The binder covers a patch of beta strands and adjoining loops on RelE, a bacterial addiction module toxin. A tryptophan, a methionine and a phenylalanine give this surface a hydrophobic middle, while arginines and lysines make its rim mostly positive, apart from an aspartate beside the phenylalanine.

The target sequence is: MRIISKKILRDFWGLHSGCEQALKSWYLETSQANWKNFNELKIEYPNASILKDNRVVFNIKGNSYRLIVKINFDFQMVWVRFIGTHSEYDKIDATKI

The starting design is a helical minibinder of 94 residues: SERRIQRKIDKYERKMEEYLASGGDQGVLEQVQDSLEKVERAFPPDADLEEIKREGRAMMERAFRDLDAKGLDAEDREDMFDGLWEEFKKRRAQ

The two are predicted to dock like this:
Amino acid sequence: MRIISKKILRDFWGLHSGCEQALKSWYLETSQANWKNFNELKIEYPNASILKDNRVVFNIKGNSYRLIVKINFDFQMVWVRFIGTHSEYDKIDATKI
Amino acid sequence: SERRIQRKIDKYERKMEEYLASGGDQGVLEQVQDSLEKVERAFPPDADLEEIKREGRAMMERAFRDLDAKGLDAEDREDMFDGLWEEFKKRRAQ
């Protein structure tokens, strides 16, 4: 799938080196994935949370970081909406960001 | 050729990243993509691809105008549509 924007991810792991390897692994796996729907995504990421408006919350490096994306399966597009620490995630509305 | 198709798709990605890096609104890009899906769903399954393309382009231009996509000139919008259309055709061929 195509992931936009890679810059937001690079900027984040530049400031949070502890997540760099985990976030790069997620990026590589998702880039190579061809998920047709959320059921296929959940097979590879069982702990991902599916939200309304085609949003997904991924856990990065256990519970330390949260990644929110919006997915268009027809275009194989993954839109990055948020990447942050668990405490930063607790301060935002994942359904609106 | 498949190489030419891939160059259009890669150019579309570069144009999206440039727009966002310049402070562009990601919602504009999402809505443009959604517009092509809406057009497809409005046509019968056996509709002529050229009709879908023509209506898809019209909807895309309307979305850019309605969302005030400043910083995207006519060449940028044409390049983005060309890549988006190649992705759409590739999906339908599968």

Every structure and outcome here is a computer prediction, untested by experiment.

At the start, the binder's helix 1 lies along target R2 to K6 and reaches M77 and W79. Helix 2 crosses target W79, M77 and F75, and helix 4 also meets F75. Each variant changes one or two binder residues and is compared with the current lead, initially the starting design.

With Q26R+Q33Y, predicted affinity decreases sharply. In the lead's helix 2, Q26 rests on target W79, while Q33 hydrogen bonds to target N72 and W79 and lies against F75 and M77. The larger side chains may not fit, but the variant cannot be placed reliably on the target, and neither change can be singled out.

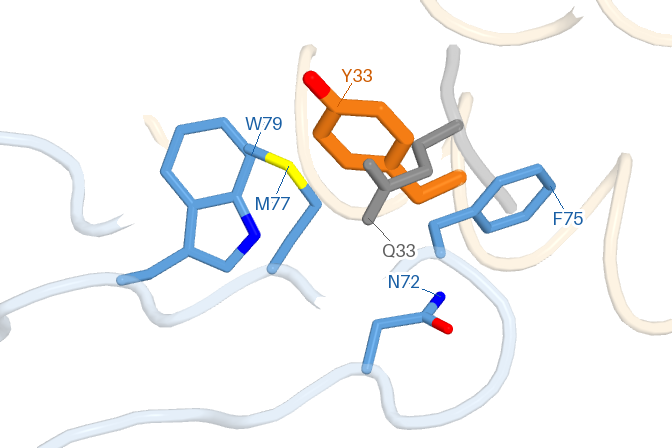
Binder change Q33Y, with the old side chain in gray, the new one in orange, and target N72, F75, M77 and W79 in blue. The close-ups each come from a single predicted structure, whose polar contacts are dashed; only those that persist from model to model count as bonds in the text.

E30F brings a large decrease in predicted affinity. This helix 2 glutamate forms salt bridges with target K70 and R81 while leaning on W79. The variant's binding mode is uncertain, but a neutral ring cannot pair with those positive charges, which probably outweighs any benefit of an aromatic near the tryptophan.

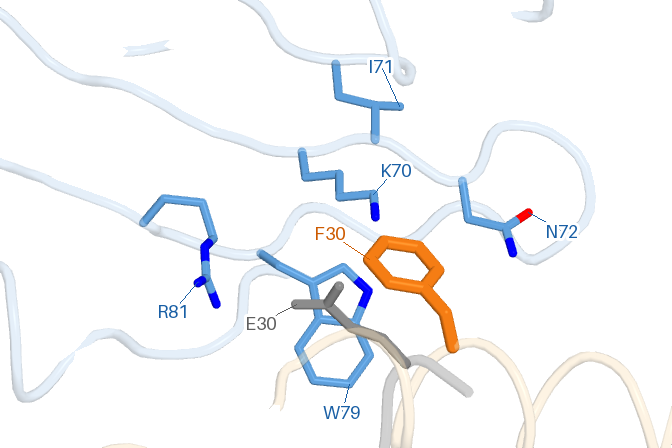
Binder change E30F among target K70, N72, W79 and R81.

Predicted affinity decreases with E17L+Q26F. On helix 1, E17 hydrogen bonds to target S5 and the backbone of K6, which a leucine side chain cannot do. The phenylalanine replaces the glutamine lying on target W79. No dependable arrangement emerges for this complex, so the loss of polar groups is only a plausible cause.

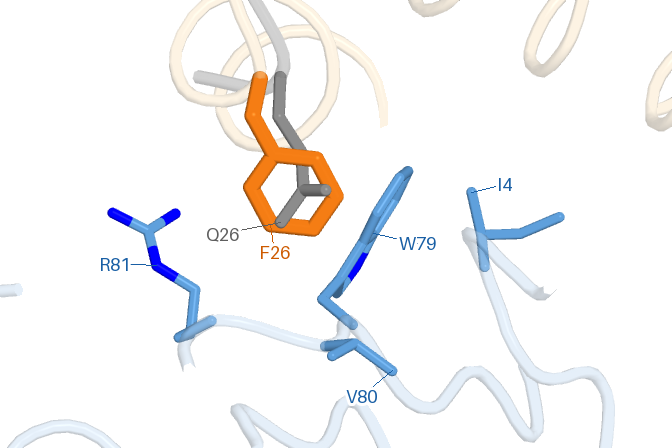
Binder change Q26F, laid onto the earlier design's pose, near target I4, W79, V80 and R81.

For E30F+D34N, predicted affinity decreases steeply. Binder D34, a turn beyond E30, only grazes target N72 in the lead. The variant has no clear docking position, and since E30F does similar damage alone, removing the partner of target K70 and R81 may be explanation enough.

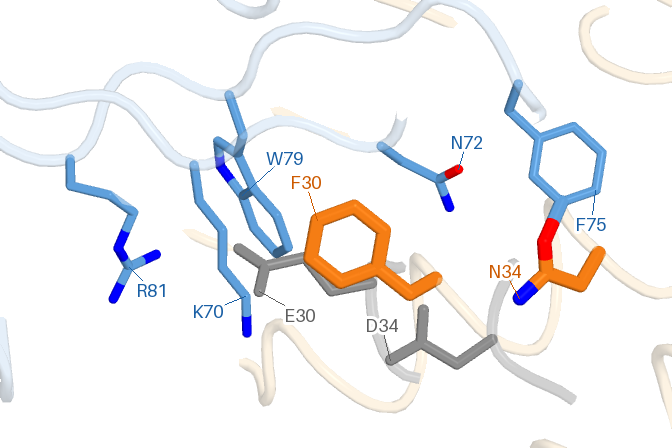
Binder changes E30F+D34N with target K70, N72, F75, W79 and R81.

E40L increases predicted affinity greatly and becomes the current lead. The glutamate on helix 2 had no lasting contact with the target, whereas leucine settles against target F75, joining binder L36, L84 and F88. Fuller burial of that ring is the likely benefit. Polar contacts shift too: binder D10 replaces E87 as a salt bridge partner of target R2, and binder D34 replaces E30 at target K70. Binder Q33 trades its hydrogen bond to target N72 for packing against W79.

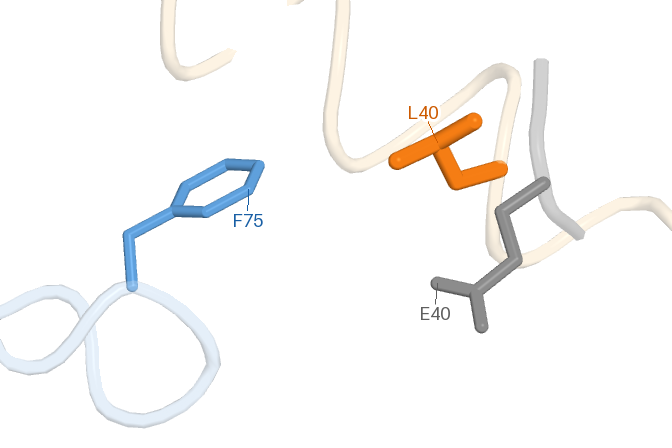
Binder change E40L beside target F75.

Y12E+E17D causes a large decrease in predicted affinity. In the lead, binder Y12 covers target M77 and hydrogen bonds to the backbone of F75. Glutamate would put a charge beside that methionine, and aspartate at binder position 17 may be too short for target S5 and K6. Both ideas are tentative, as the variant's placement is unresolved.

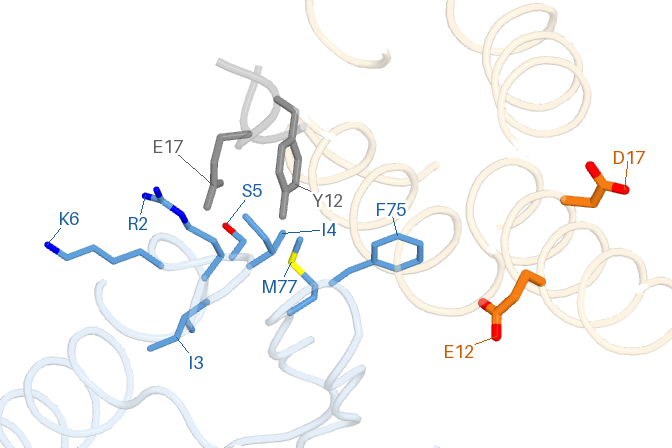
Binder changes Y12E+E17D, laid onto the earlier design's pose, with target R2 to K6, F75 and M77.

With L29F+Q33E, predicted affinity decreases. Both helix 2 positions keep their partners: F29 touches target W79, and E33 still hydrogen bonds to that tryptophan and lies against target F75 and M77. Binder E30 even regains its salt bridge to target K70. The contacts do not explain the loss, though extra bulk or a partly buried charge could.

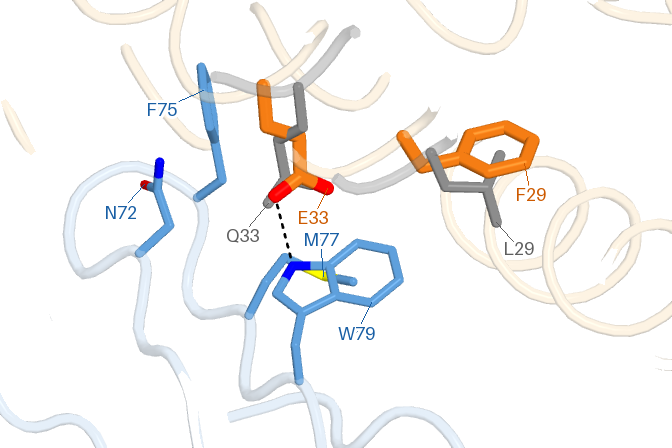
Binder changes L29F+Q33E against target N72, F75, M77 and W79.

Predicted affinity increases with L20I+R91Q, and both changes join the current lead. Binder L20 only brushed target I4 and S5, while isoleucine sits against S5. On helix 4, glutamine keeps the arginine's hydrogen bond to target N34 and its contact with D74 and Q76. Binder M16 loses touch with target W79. A closer fit of the branched isoleucine may help, but neither change is tested alone.

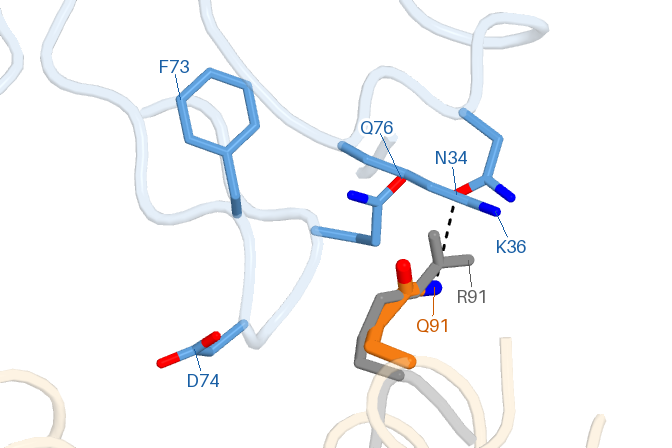
Binder change R91Q near target N34, K36, D74 and Q76.

E17K+E37D decreases predicted affinity. The lead's E17 has a salt bridge to target K6 alongside its hydrogen bonds. Lysine loses all of these and merely skims target I3 and I4, and binder E13 also loses its bridge to target K6. Binder D37 keeps the glutamate's contacts with target N72, D74 and F75, so the charge reversal looks the likelier cause.

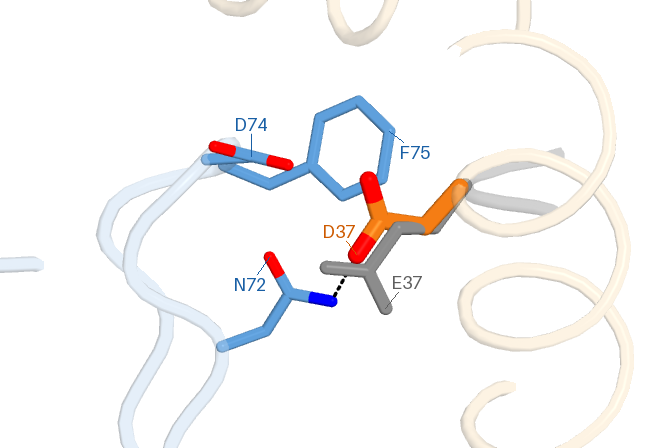
Binder change E37D beside target N72, D74 and F75.

A steep decrease in predicted affinity follows E17M+L29V. Methionine lacks the carboxylate that engages target S5 and K6, while valine has less reach toward target W79 than leucine and is less suited to a helix. Either could matter, and the modelled complex is too uncertain to say more.

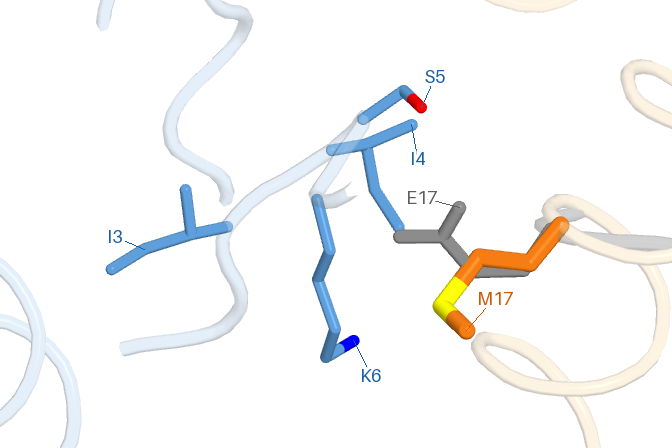
Binder change E17M, laid onto the earlier design's pose, with target I3, I4, S5 and K6.

R41K leaves predicted affinity about the same, so the lead keeps arginine. Either residue at this helix 2 position forms a salt bridge with target D74, and lysine adds some packing against it. The two seem to be equivalent ways of supplying a positive charge.

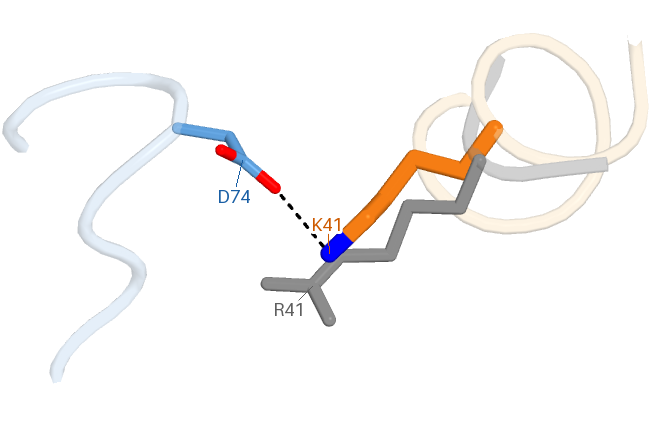
Binder change R41K next to target D74.

With E13R, predicted affinity decreases greatly. The helix 1 glutamate pairs with both target R2 and K6. Arginine still touches target R2 and finds a hydrogen bond to Y27, but the salt bridges are gone. Placing a positive charge between positive neighbours probably turns attraction into repulsion.

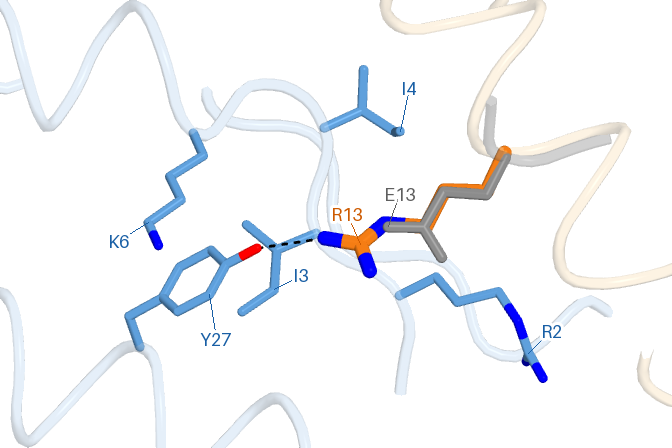
Binder change E13R with target R2, I4, K6 and Y27.

Predicted affinity is essentially unchanged by E37N, which is not kept. The lead's E37, on helix 2, hydrogen bonds to target N72 but sits close to the similarly charged D74. Asparagine removes that repulsion and hydrogen bonds to both, while binder Q33 slips off target N72. The tidier local chemistry brings no evident net gain.

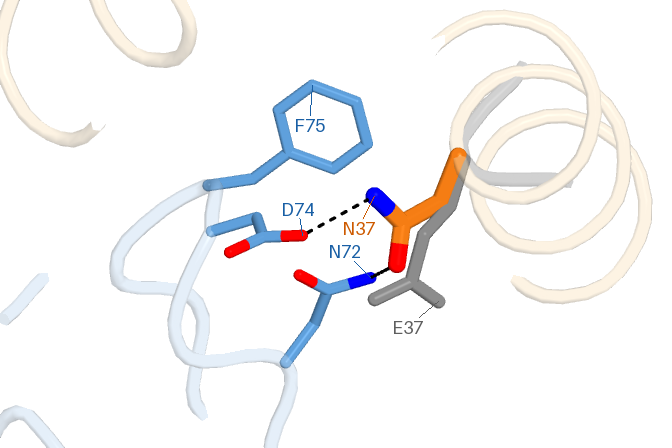
Binder change E37N among target N72, D74 and F75.

For L29I+Q33I, predicted affinity decreases. Binder I29 still meets target W79, and binder I33 still covers target F75, M77 and W79, but the glutamine's hydrogen bond to the tryptophan and its contact with target N72 disappear. Even this greasy patch may reward a polar group, although the altered shape at position 29 could also contribute.

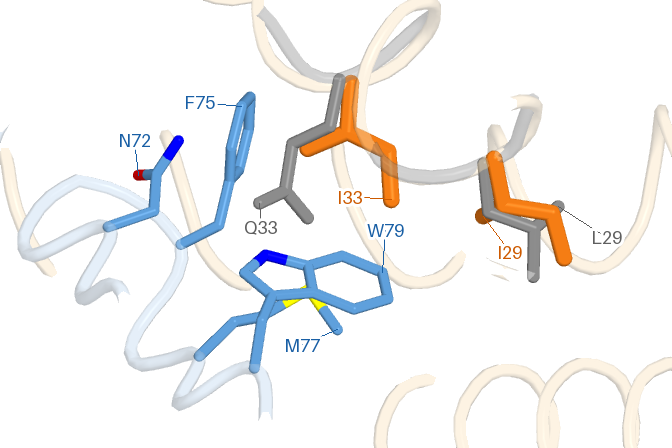
Binder changes L29I+Q33I with target N72, F75, M77 and W79.

E17R+E87N sharply decreases predicted affinity. Arginine gives up the glutamate's bonds to target S5 and K6 for glancing contact with I3, I4 and Y27, and binder E13 again loses its bridge to target K6. On helix 4, N87 leaves target Q76 but stays on F75 and hydrogen bonds to its backbone. The resemblance to the E17K variant suggests that positive charge at position 17 is the main problem.

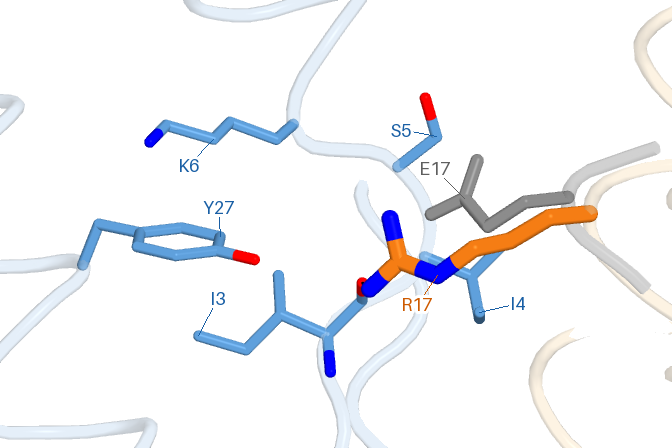
Binder change E17R near target I3 to K6 and Y27.

L84W makes no real difference to predicted affinity, and leucine stays. Both side chains reach target F75 from helix 4, and in the variant binder M16 picks up contacts with target I4 and W79. There appears to be room for a larger hydrophobic group, but little reward for it.

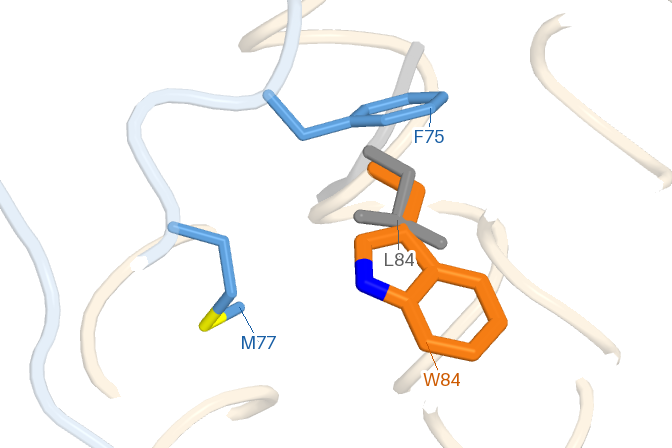
Binder change L84W beside target F75 and M77.

Predicted affinity decreases heavily with Q26R+R41K. Binder K41 keeps the salt bridge to target D74 and was neutral alone, which points to Q26R. Arginine preserves the glutamine's contact with target W79 and hydrogen bond to the V80 backbone, and adds one to the I4 backbone. However, its charge lands near target R81, while binder E17 loses its bond to the target K6 backbone and binder I20 leaves target S5. Repulsion and a disturbed helix 1 plausibly outweigh the added bond.

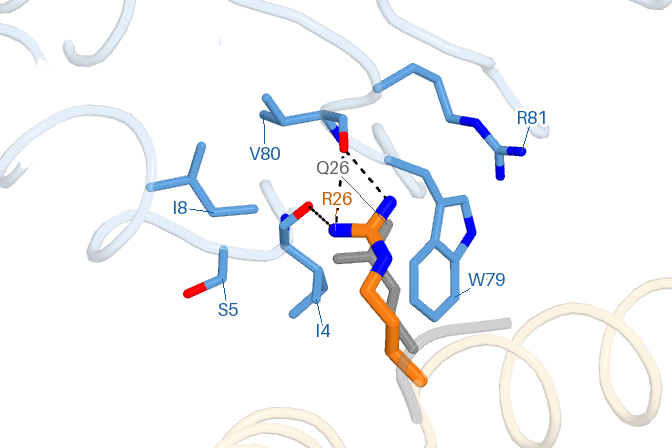
Binder change Q26R among target I4, S5, W79, V80 and R81.

With G27D+E37G, predicted affinity increases, making this variant the current lead. Binder G27 had no stable target contact, whereas aspartate forms a salt bridge with target R81. Glycine at position 37 removes a negative charge beside target D74 and leaves only faint contact with that loop. Binder E30 regains target K70, binder D34 hydrogen bonds to target N72, and binder M16 shifts from target M77 to W79. Better charge matching along helix 2 is a reasonable reading, though the credit belongs to the pair.

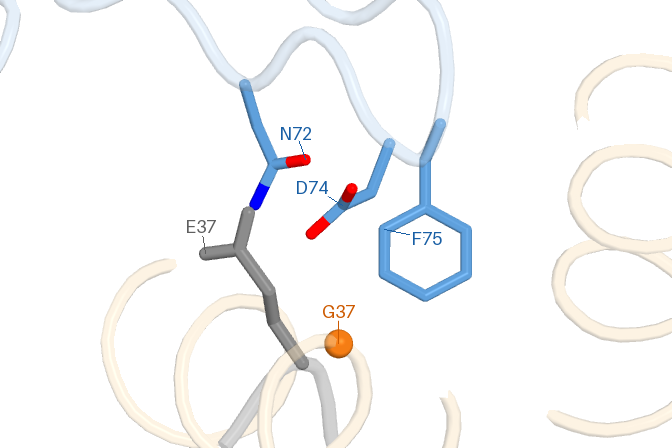
Binder change E37G next to target N72, D74 and F75.

L29F on its own produces a large decrease in predicted affinity. Phenylalanine lies on target W79 just as leucine does. Elsewhere, binder M16 gains contact with target I4 and M77, and binder Q94 exchanges a hydrogen bond to target N34 for packing on K36. These shifts hardly account for so large a loss, and the rigid ring may simply fit less well.

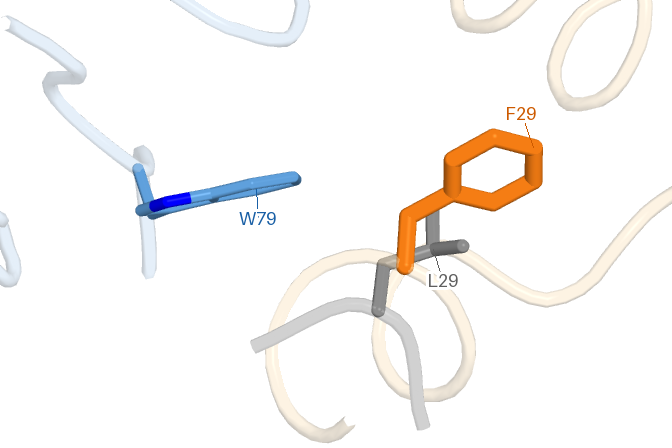
Binder change L29F against target W79.

The best design overall carries L20I+G27D+E37G+E40L+R91Q, and its predicted affinity is far higher than that of the start, with a confidently modelled interface.

Its sequence is: SERRIQRKIDKYERKMEEYIASGGDQDVLEQVQDSLGKVLRAFPPDADLEEIKREGRAMMERAFRDLDAKGLDAEDREDMFDGLWEEFKKQRAQ

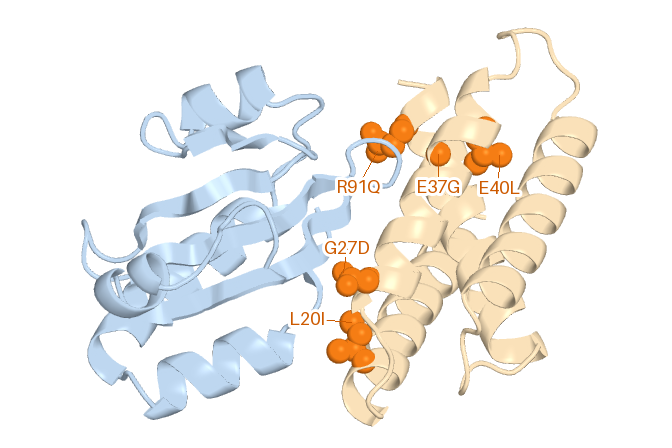
The whole final complex, with the target in pale blue, the binder in pale orange, and side chains that differ from the start as orange spheres.

The predictions favor a binder that covers RelE's hydrophobic middle with well-fitted side chains. Target F75 wants nonpolar neighbours at binder positions 36, 40, 84 and 88, with leucine at 40 giving the clearest single gain and either leucine or tryptophan serving at 84. Target W79 is best met by binder L29 between Q26 and Q33, glutamines that both pack and hydrogen bond, while binder Y12 covers target M77.

Around the rim, the predictions favor complementary charge. Binder D10, E13 and E17 face target R2 and K6, binder D27, E30 and D34 face target K70 and R81, and arginine or lysine at binder position 41 answers target D74. Binder position 37, beside that aspartate, needs no acid. The things to avoid on the binder are positive charge at 13 and probably at 17 and 26, and phenylalanine at 29 or 30. Every variant that replaces binder E17 or Q33 also has lower predicted affinity, so both are worth keeping, although each was only changed as part of a pair.